Mutating a nanobody against a Pyrenophora AA9 enzyme

The target is an AA9 family lytic polysaccharide monooxygenase from Pyrenophora.

Target sequence: MFFSTTLTTIFALLLTTLPLITAHQTLQQLWINNATPGPKIGIRTPPNNSPVKDLASPSLVCNVGGTKTPSGVQTLPAPAGSKIKVQWSTFVHMGPITHMLYGPVADASQTSGEGAGWFKIDELDSVGGKWASQVMIGENYTHEFSLPEGLPEGEYLLRSEMVALHNAQLVGGAEFYVGCAQLKVEGGKGSGKGGG

Starting nanobody, numbered sequentially along the chain: QVQLQESGGGLVQPGGSLRLSCTASESISSLELMGWYRQISGKERELVARIEIDDSRTDYSDSVKGRFTITRDNTKNTVYLQMNSLKRGDTAVYYCNAYFFRSRKYHFIWGQGTQVTVSS

Folding the sequences together gives this model.
Amino acid sequence: MFFSTTLTTIFALLLTTLPLITAHQTLQQLWINNATPGPKIGIRTPPNNSPVKDLASPSLVCNVGGTKTPSGVQTLPAPAGSKIKVQWSTFVHMGPITHMLYGPVADASQTSGEGAGWFKIDELDSVGGKWASQVMIGENYTHEFSLPEGLPEGEYLLRSEMVALHNAQLVGGAEFYVGCAQLKVEGGKGSGKGGG
Amino acid sequence: QVQLQESGGGLVQPGGSLRLSCTASESISSLELMGWYRQISGKERELVARIEIDDSRTDYSDSVKGRFTITRDNTKNTVYLQMNSLKRGDTAVYYCNAYFFRSRKYHFIWGQGTQVTVSS
């Protein structure tokens, strides 16, 4: 009976190591028309999950290191009008989510995203008295939107931004969580010629 | 649906000027952005200049800053692109576009394009 007590002790220690949900978050994964290449593929992954608070920082664009065009980030095919689903890591802070595009450019993998060229394509502040972040928690930390129809052929940066508002009444109190992905808009929808 | 009519393209010598016009089929006050993109032969379409209709904030590509100016005339439902100090590298088809939210979606629409050729 000596070996039975050691197994019970090991089992109890394993149960106490469950991971804690963190308050900080990063952009984790994209789906394009319900298909995904997997976690972090096509995303400029930051070194940590800390927010950006300095509105003058280049890190506000595509997080830490994102404007340096990190190597090995794929550019994902995404026809104009594609349905996009973004997934963030787990979070608890309340606030909106916003999406913007930068482009078209010749090569998204060489594009810093600094300067002019961003335009908003999606925003959710609140729905039925809940913040976008609260809705996302119920959807496994996901949000869906569409790329604009008529989007010109070429490559783009997609910026996903979540803002944590719990300290926003203070100067510098808003916390920005940003991530950038690289997209290639393909197919004949880019012109808008012929109307309709 | 919004339709865009471009005019003012043509042949010009290096260092010369052209003015492009783009007239919308409805009031531009209902639009969010209007602008100009260009396609240089063998390249993807690129932003040249754009204007936010509500507050007149403008964006320019680095290659045209200080040489090109976008303006608007709401009474004519028209945006203009004044192109000065033209270079051979500015040769392209220039497209007007409009960007707006309608029927719960963002729409990005285009004119047919107008050719600008800078050659001596």
């Amino acid at each position: 009976m000596f070996f039975s007590t050691t197994l019970t002790t090991i089992f109890a220690l394993l149960l106490t190591t469950l991971p804690l949900i963190t308050a900080h978050q990063t952009l984790q994964q994209l789906w394009i028309n319900n298909a995904t290449p997997g976690p972090k593929i096509g995303i400029r992954t930051p070194p940590n999950n800390s927010p950006v608070k300095d509105l003058a920082s280049p890190s506000l664009v595509c997080n830490v290191g994102g404007t340096k065009t990190p190597s090995g980030v794929q550019t994902l095919p995404a026809p104009a009008g594609s349905k996009i689903k973004v997934q963030w890591s787990t979070f608890v802070h309340m606030g909106p989510i916003t999406h913007m595009l930068y482009g078209p450019v010749a090569d998204a993998s060489q594009t810093s995203g600094e300067g002019a060229g961003w335009f908003k394509i999606d925003e959710l502040d609140s729905v039925g008295g809940k913040w976008a972040s609260q809705v996302m928690i119920g959807e496994n930390y996901t949000h869906e939107f569409s790329l604009p129809e008529g989007l010109p052929e070429g490559e783009y940066l997609l910026r996903s931004e979540m803002v944590a508002l719990h300290n926003a009444q203070l100067v510098g109190g808003a916390e920005f969580y940003v991530g950038c992905a690289q997209l290639k808009v393909e197919g004949g929808k880019g012109s808008g010629k012929g109307g309709g | 649906q919004v339709q865009l009519q471009e005019s003012g393209g043509g042949l010009v010598q290096p260092g010369g000027s052209l003015r492009l016009s783009c007239t919308a089929s409805e009031s531009i006050s209902s639009l969010e952005l209007m602008g100009w993109y260009r396609q240089i032969s063998g390249k993807e379409r690129e932003l040249v200049a754009r204007i936010e209709i509500d507050d007149s904030r403008t964006d320019y590509s680095d290659s045209v800053k200080g040489r090109f100016t976008i303006t608007r005339d709401n009474t004519k439902n028209t945006v203009y692109l004044q192109m000065n100090s033209l270079k051979r590298g500015d040769t392209a088809v220039y497209y007007c576009n409009a960007y707006f939210f309608r029927s719960r979606k963002y729409h990005f629409i285009w004119g047919q394009g107008t050719q600008v050729t800078v050659s001596s």

All structures and effects on binding described here come from computational prediction, not from experiments.

Round 1 mutates the nanobody's tyrosine 106 to leucine, and predicted binding is sharply reduced. Tyr106, in CDR3, rests against Ile121 on a strand of the target. Leucine is also hydrophobic, but it is shorter and branched, and the nanobody can no longer be placed with confidence. The starting design remains the template, the best design so far, on which each new mutation is made.

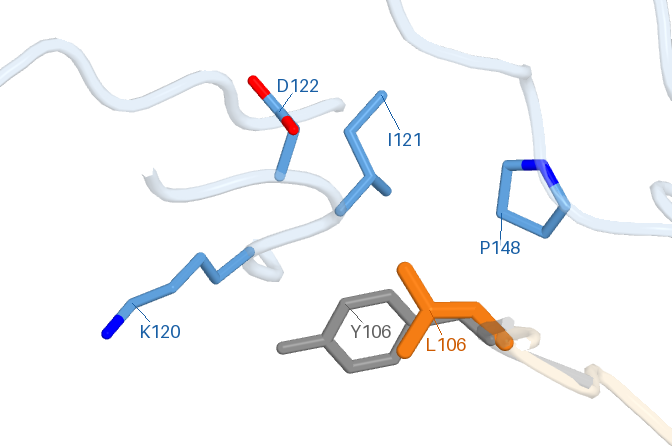
Tyrosine 106 to leucine near target Lys120, Ile121, Asp122 and Pro148, with the old side chain gray, the new one orange and target residues blue. Here and below, any dashes link polar atoms that lie close in one sampled model; the text follows the consensus of the predictions, so the two can differ.

Round 2 changes tyrosine 106 to glutamine. Predicted binding is improved. Gln106 still touches target Ile121, reaches Pro148, and hydrogen bonds to the backbone of Ile121 and Ser146, which may explain the gain. The whole pose also shifts: nanobody Glu32 bonds to the backbone of target Lys120, Leu33 meets target Phe119 and Tyr37 meets target Pro152. Meanwhile nanobody Arg50 loses its bond to target Trp118, and Lys105 its salt bridge to target Glu149. This variant becomes the template.

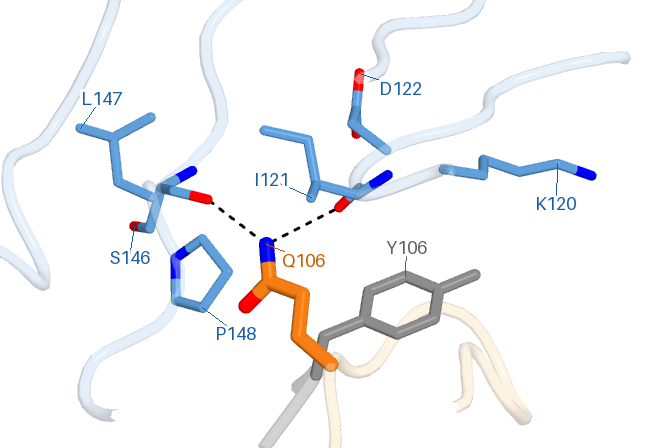
Tyrosine 106 to glutamine, with target Ile121, Ser146 and Pro148.

Round 3 takes leucine 33 to threonine, which greatly reduces predicted binding. In the template, this CDR1 leucine lies against the ring of target Phe119. Threonine is shorter and branches close to the backbone, so it may fail to reach the ring, although the new pose is too uncertain to confirm that. Leu33 stays.

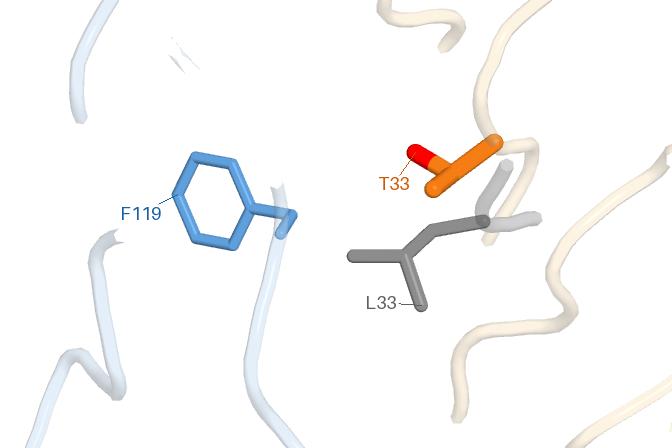
Leucine 33 to threonine beside target Phe119.

In round 4, leucine 33 to methionine also leaves predicted binding much reduced. Methionine is long and nonpolar, and would seem able to take over the contact with target Phe119, yet no reliable complex emerges. The contacts do not explain this, and the template is kept.

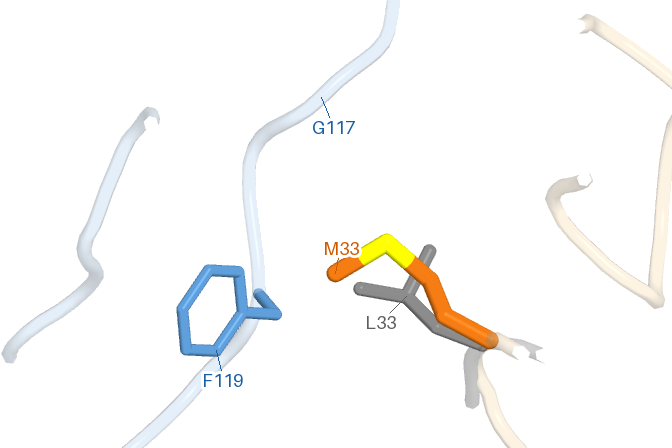
Leucine 33 to methionine near target Gly117 and Phe119.

Round 5 combines leucine 33 to isoleucine, glutamate 52 to glutamine, threonine 58 to serine and phenylalanine 101 to isoleucine. Predicted binding is heavily reduced, with no dependable pose. In the template, Leu33 covers target Phe119, and CDR3's Phe101 lies along target residues Lys120 to Glu123. From CDR2, Glu52 touches target Ala116 and bonds to the Gly117 backbone, while Thr58 only grazes Ala116. The loss cannot be assigned to any one mutation, and all are discarded.

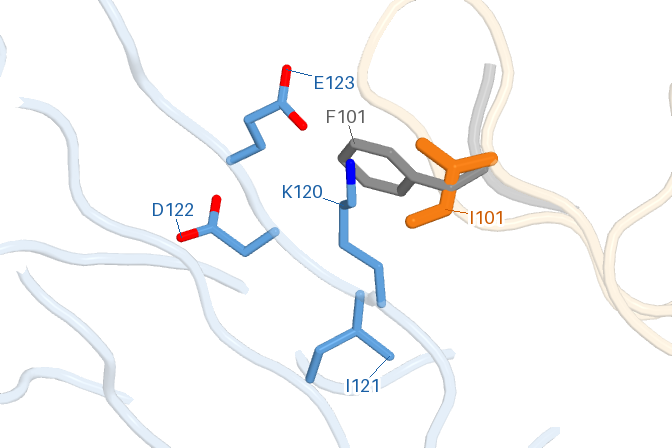
Phenylalanine 101 to isoleucine, laid onto the template's pose, with target Lys120, Ile121, Asp122 and Glu123.

Round 6 mutates tyrosine 99 to asparagine, and predicted binding is reduced. This CDR3 tyrosine presses against target Phe119 and Lys120 and hydrogen bonds to the Lys120 backbone. Asparagine keeps only the Phe119 contact. Nearby, nanobody Gln106 reaches Phe119 but loses its backbone bonds, and Phe108 parts from target Pro148. The large ring probably helps seat the rest of the loop, and it is retained.

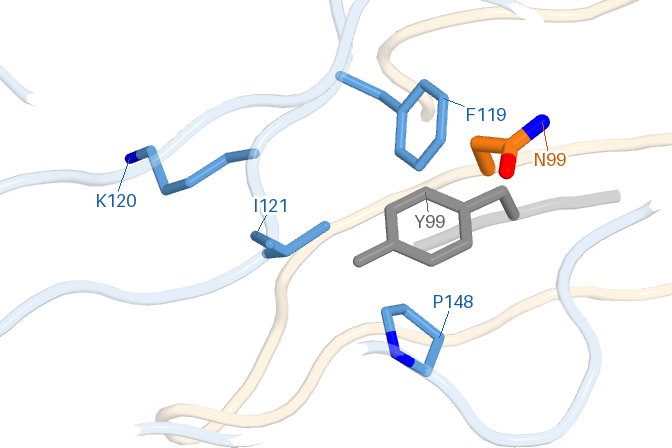
Tyrosine 99 to asparagine among target Phe119, Lys120, Ile121 and Pro148.

With arginine 57 to serine in round 7, predicted binding is strongly reduced. Arg57 extends from CDR2 to lie against Ala116 in a target loop. Serine may be too short to cover that residue, though so modest a contact hardly accounts for the whole pose becoming uncertain. The mutation is dropped.

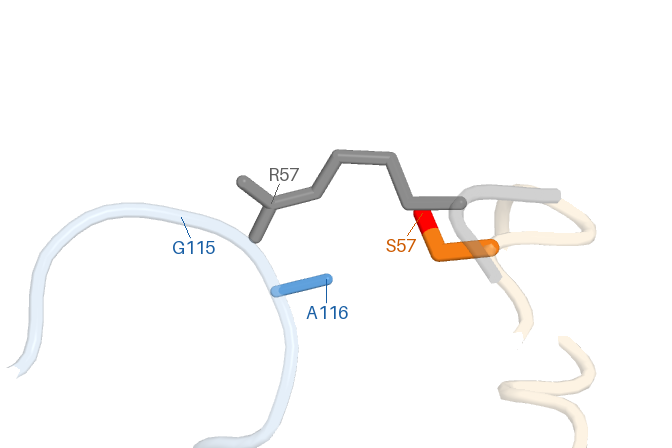
Arginine 57 to serine near target Gly115 and Ala116.

Round 8 tries tyrosine 99 to glutamate. Predicted binding is severely reduced, and no trustworthy placement is found. Although the neighboring target Lys120 is positively charged, the tyrosine also covers Phe119. Trading a ring for a carboxylate against that nonpolar surface is likely to be costly. The template keeps Tyr99.

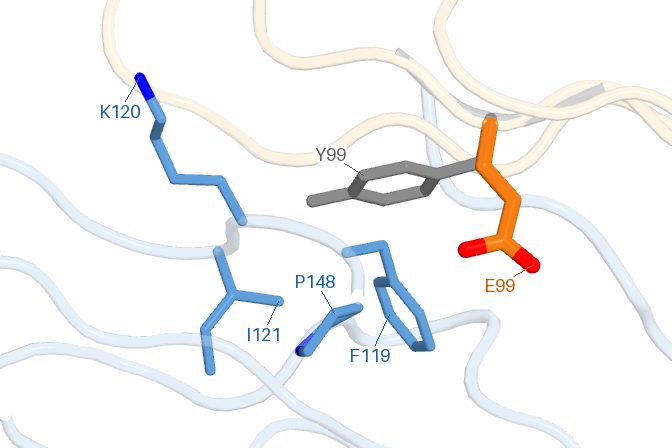
Tyrosine 99 to glutamate, laid onto the template's pose, with target Phe119, Lys120, Ile121 and Pro148.

In round 9, phenylalanine 101 to lysine greatly reduces predicted binding. The ring spans target Lys120, Ile121, Asp122 and Glu123. Lysine could in principle pair with the acidic residues, but the complex becomes too uncertain to show any such pairing. In this template, a broad flat surface seems to matter more than a matching charge, so Phe101 stays.

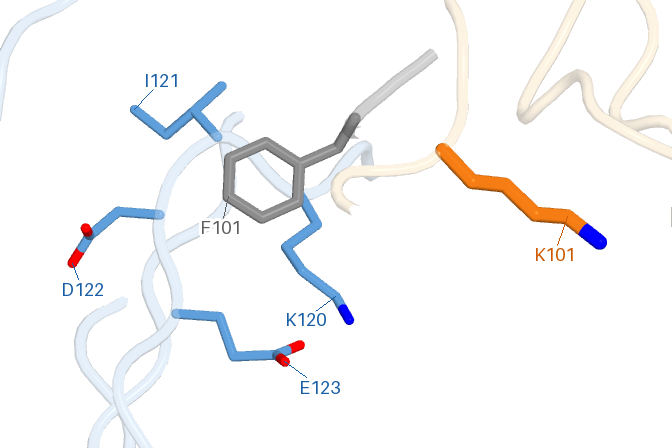
Phenylalanine 101 to lysine, laid onto the template's pose, with target Lys120, Ile121, Asp122 and Glu123.

Round 10 combines leucine 33 to methionine, glutamate 52 to phenylalanine, arginine 57 to tyrosine and glutamine 106 to tyrosine. Predicted binding is improved, and the pose shifts again. Met33 keeps the contact with target Phe119, and Tyr57 the one with Ala116. Phe52 lies against target Gly117, replacing a hydrogen bond with a ring that the glycine's exposed backbone can accommodate. Tyr106 gives up the glutamine's bonds and rests on target Lys120 and Ile121.

Elsewhere, nanobody Tyr99 reaches target Pro148 and Trp110 bonds to the target's Gly150 backbone, while Glu32, Tyr99 and Phe101 each lose a contact with target Lys120. No single mutation can take the credit. Methionine 33 was harmful alone, and tyrosine 106 had been outdone by glutamine, so their effects appear to depend on their neighbors and the pose. All four enter the template.

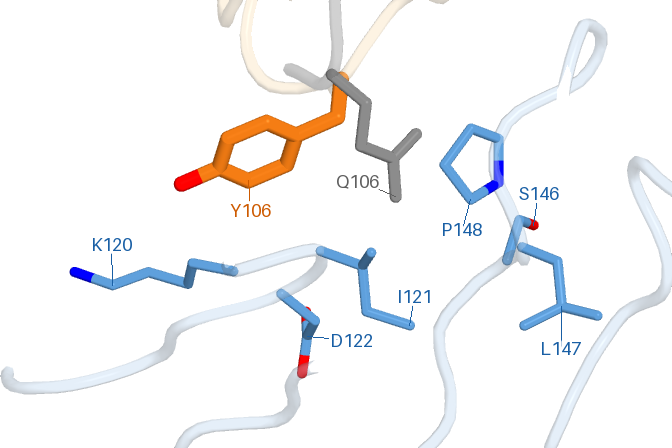
Glutamine 106 to tyrosine, with target Lys120, Ile121, Ser146 and Pro148.

Round 11 changes tyrosine 99 to phenylalanine, which improves predicted binding. Removing the hydroxyl ends the hydrogen bond to the target's Lys120 backbone, and the ring now touches Phe119 and Ile121 instead of Phe119 and Pro148. Together with the asparagine and glutamate results, this suggests that the site values a nonpolar ring more than a polar bond. Phe99 is carried forward.

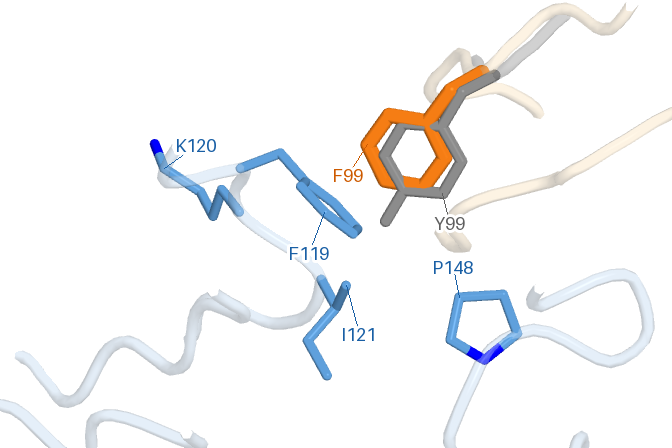
Tyrosine 99 to phenylalanine among target Phe119, Lys120, Ile121 and Pro148.

After histidine 107 to arginine in round 12, predicted binding is improved. The CDR3 histidine has no stable contact, and arginine only brushes target Pro148 and Glu149. More happens elsewhere: Arg45 of the nanobody framework forms a salt bridge with target Glu153, and Phe99 reaches target Pro148, while Tyr37 leaves target Pro104. The benefit may be indirect, or may reflect added positive charge beside an acidic loop. Arg107 joins the template.

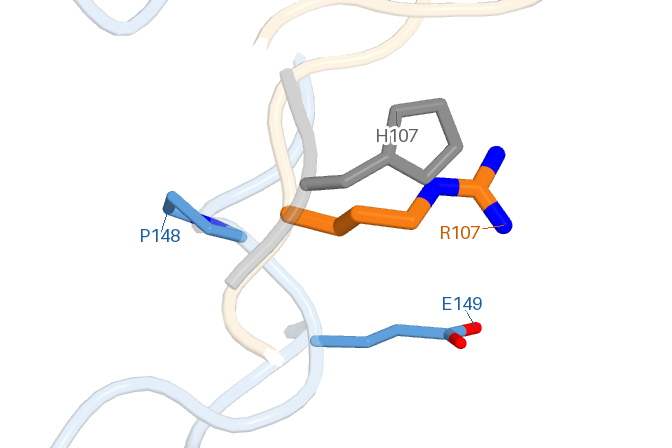
Histidine 107 to arginine beside target Pro148 and Glu149.

Round 13 makes four CDR3 mutations: phenylalanine 99 to tyrosine, tyrosine 106 to threonine, arginine 107 to lysine and phenylalanine 108 to histidine. Predicted binding is sharply reduced, leaving no credible pose. In the template, Phe108 nestles between target Phe119 and the loop from Pro148 to Pro152, and its backbone bonds to that of Glu149. Tyr106 covers target Lys120 to Asp122. Losing nonpolar surface at these positions and at 99 is a plausible cause, but the effects cannot be separated. None is kept.

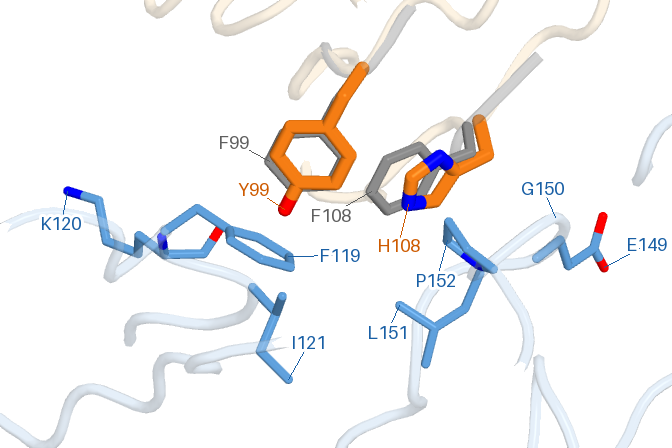
Phenylalanine 108 to histidine and phenylalanine 99 to tyrosine, laid onto the template's pose, with target Phe119, Ile121, Glu149 and Pro152.

Round 14 mutates arginine 50 to isoleucine. Predicted binding is reduced. From CDR2, Arg50 hydrogen bonds to the backbone of target Gly103, whereas isoleucine cannot donate a side-chain bond and makes no lasting contact. Nanobody Phe52 gains a contact with target Trp118 and Tyr57 with Gly117, but Arg45 fits less closely against target Glu153. A long hydrogen bond donor appears useful here, and Arg50 remains.

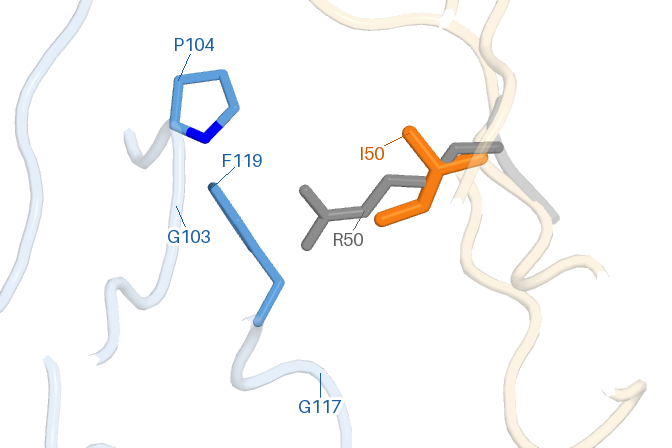
Arginine 50 to isoleucine near target Gly103, Pro104, Gly117 and Phe119.

In round 15, methionine 33 to glutamine leaves predicted binding essentially unchanged. Glutamine only skims target Phe119, but nanobody Phe52 now touches that ring and may compensate, while Phe99 loses target Ile121. Position 33 seems more tolerant in this template than it was earlier. With no clear gain, Met33 stays.

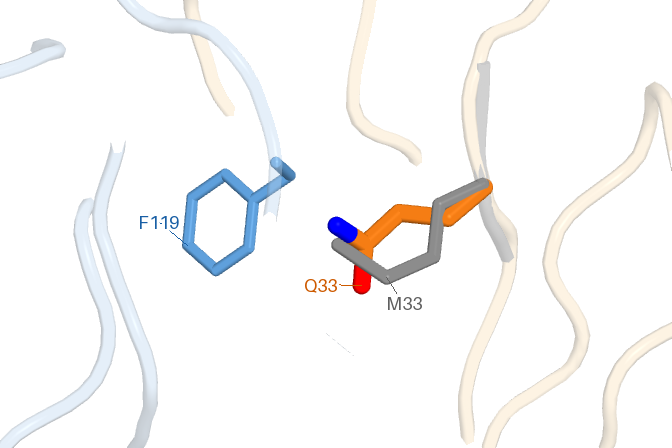
Methionine 33 to glutamine beside target Phe119.

Round 16 takes tyrosine 106 to phenylalanine, and predicted binding is about the same. Either ring lies across target Lys120, Ile121 and Asp122, so the hydroxyl appears to add little in this pose. The template keeps its tyrosine.

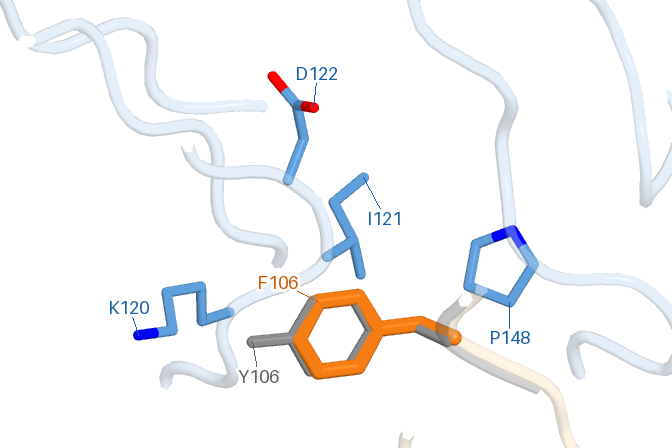
Tyrosine 106 to phenylalanine, with target Lys120, Ile121, Asp122 and Pro148.

Round 17 changes tyrosine 106 to aspartate, which strongly reduces predicted binding. Asp106 holds no contact with the target. Nanobody Phe101 moves against target Lys120 and Ile121, and Tyr57 against Gly117, but the salt bridge from Arg45 to target Glu153 breaks. Since glutamine worked here earlier, polarity alone is an unlikely cause. Short reach and repulsion from target Asp122 are more plausible. Tyr106 is retained.

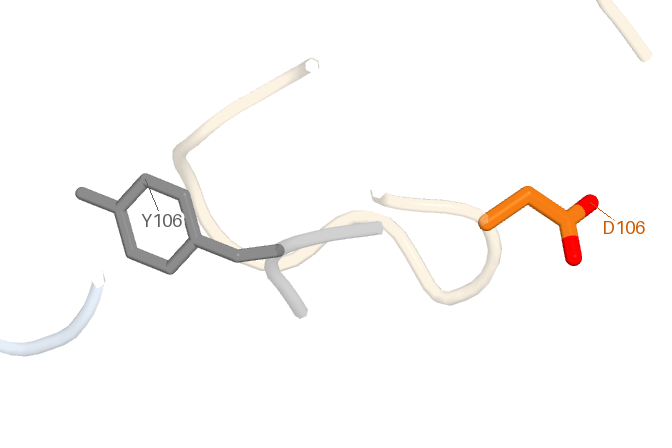
Tyrosine 106 to aspartate, with the old nanobody laid onto the new pose and no target residue close enough to draw.

In round 18, phenylalanine 99 to asparagine leaves predicted binding greatly reduced. The ring sits among target Phe119, Ile121 and Pro148, a nonpolar cluster that a small amide is poorly suited to fill, and without it the pose becomes unreliable. The template is left as it is.

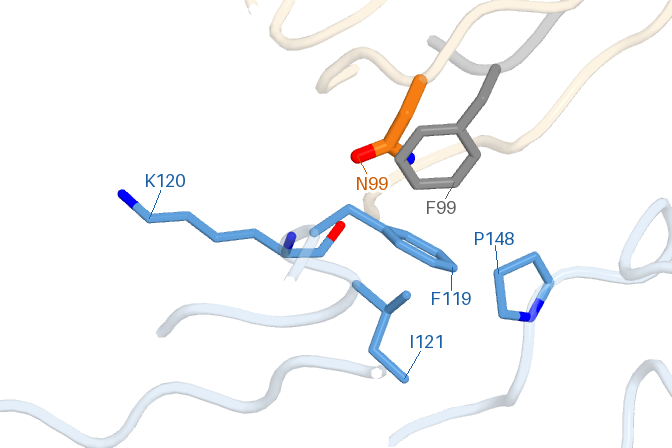
Phenylalanine 99 to asparagine among target Phe119, Lys120, Ile121 and Pro148.

The best design overall is the template from round 12. It differs from the start by leucine 33 to methionine, glutamate 52 to phenylalanine, arginine 57 to tyrosine, tyrosine 99 to phenylalanine and histidine 107 to arginine. Its predicted binding is greatly improved over the start, and its interface is modelled with confidence.

Final nanobody: QVQLQESGGGLVQPGGSLRLSCTASESISSLEMMGWYRQISGKERELVARIFIDDSYTDYSDSVKGRFTITRDNTKNTVYLQMNSLKRGDTAVYYCNAFFFRSRKYRFIWGQGTQVTVSS

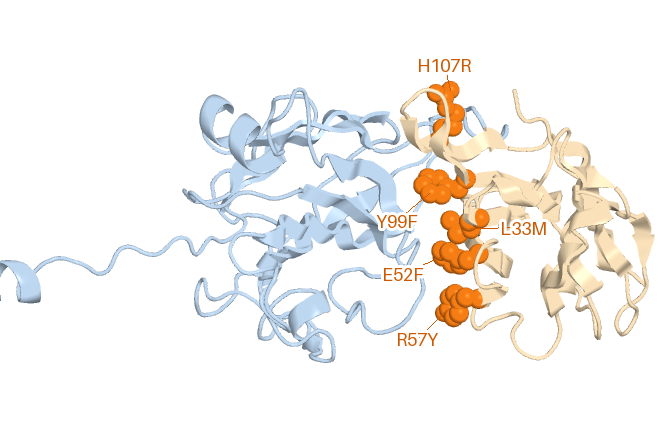
The whole final complex, with the target pale blue, the nanobody pale orange and the side chains that differ from the start as orange spheres.

The predictions favor a binder that lays aromatic rings over the target's strand from Phe119 to Asp122 and its loop from Pro148 to Pro152. Nanobody position 99 does best with phenylalanine, and Phe108 fills the space beside it, although that residue is never mutated alone. Position 106 takes tyrosine or phenylalanine in the final pose and glutamine in an earlier one. Position 33 borders target Phe119 and accepts methionine or glutamine in the final setting.

Around this core, the favored design places rings at 52 and 57 against target Gly117 and Ala116, though these arrive only as part of a group. Nanobody Arg50 and Trp110 bond to the target backbone at Gly103 and Gly150, while Arg45 pairs with target Glu153 and Arg107 sits near target Glu149. The predictions disfavor asparagine or glutamate at 99, leucine or aspartate at 106 and isoleucine at 50, as well as threonine at 33, serine at 57 and lysine at 101 in the earlier pose. When the pose shifts, a mutation that lowered predicted binding on its own can be worth revisiting with new neighbors.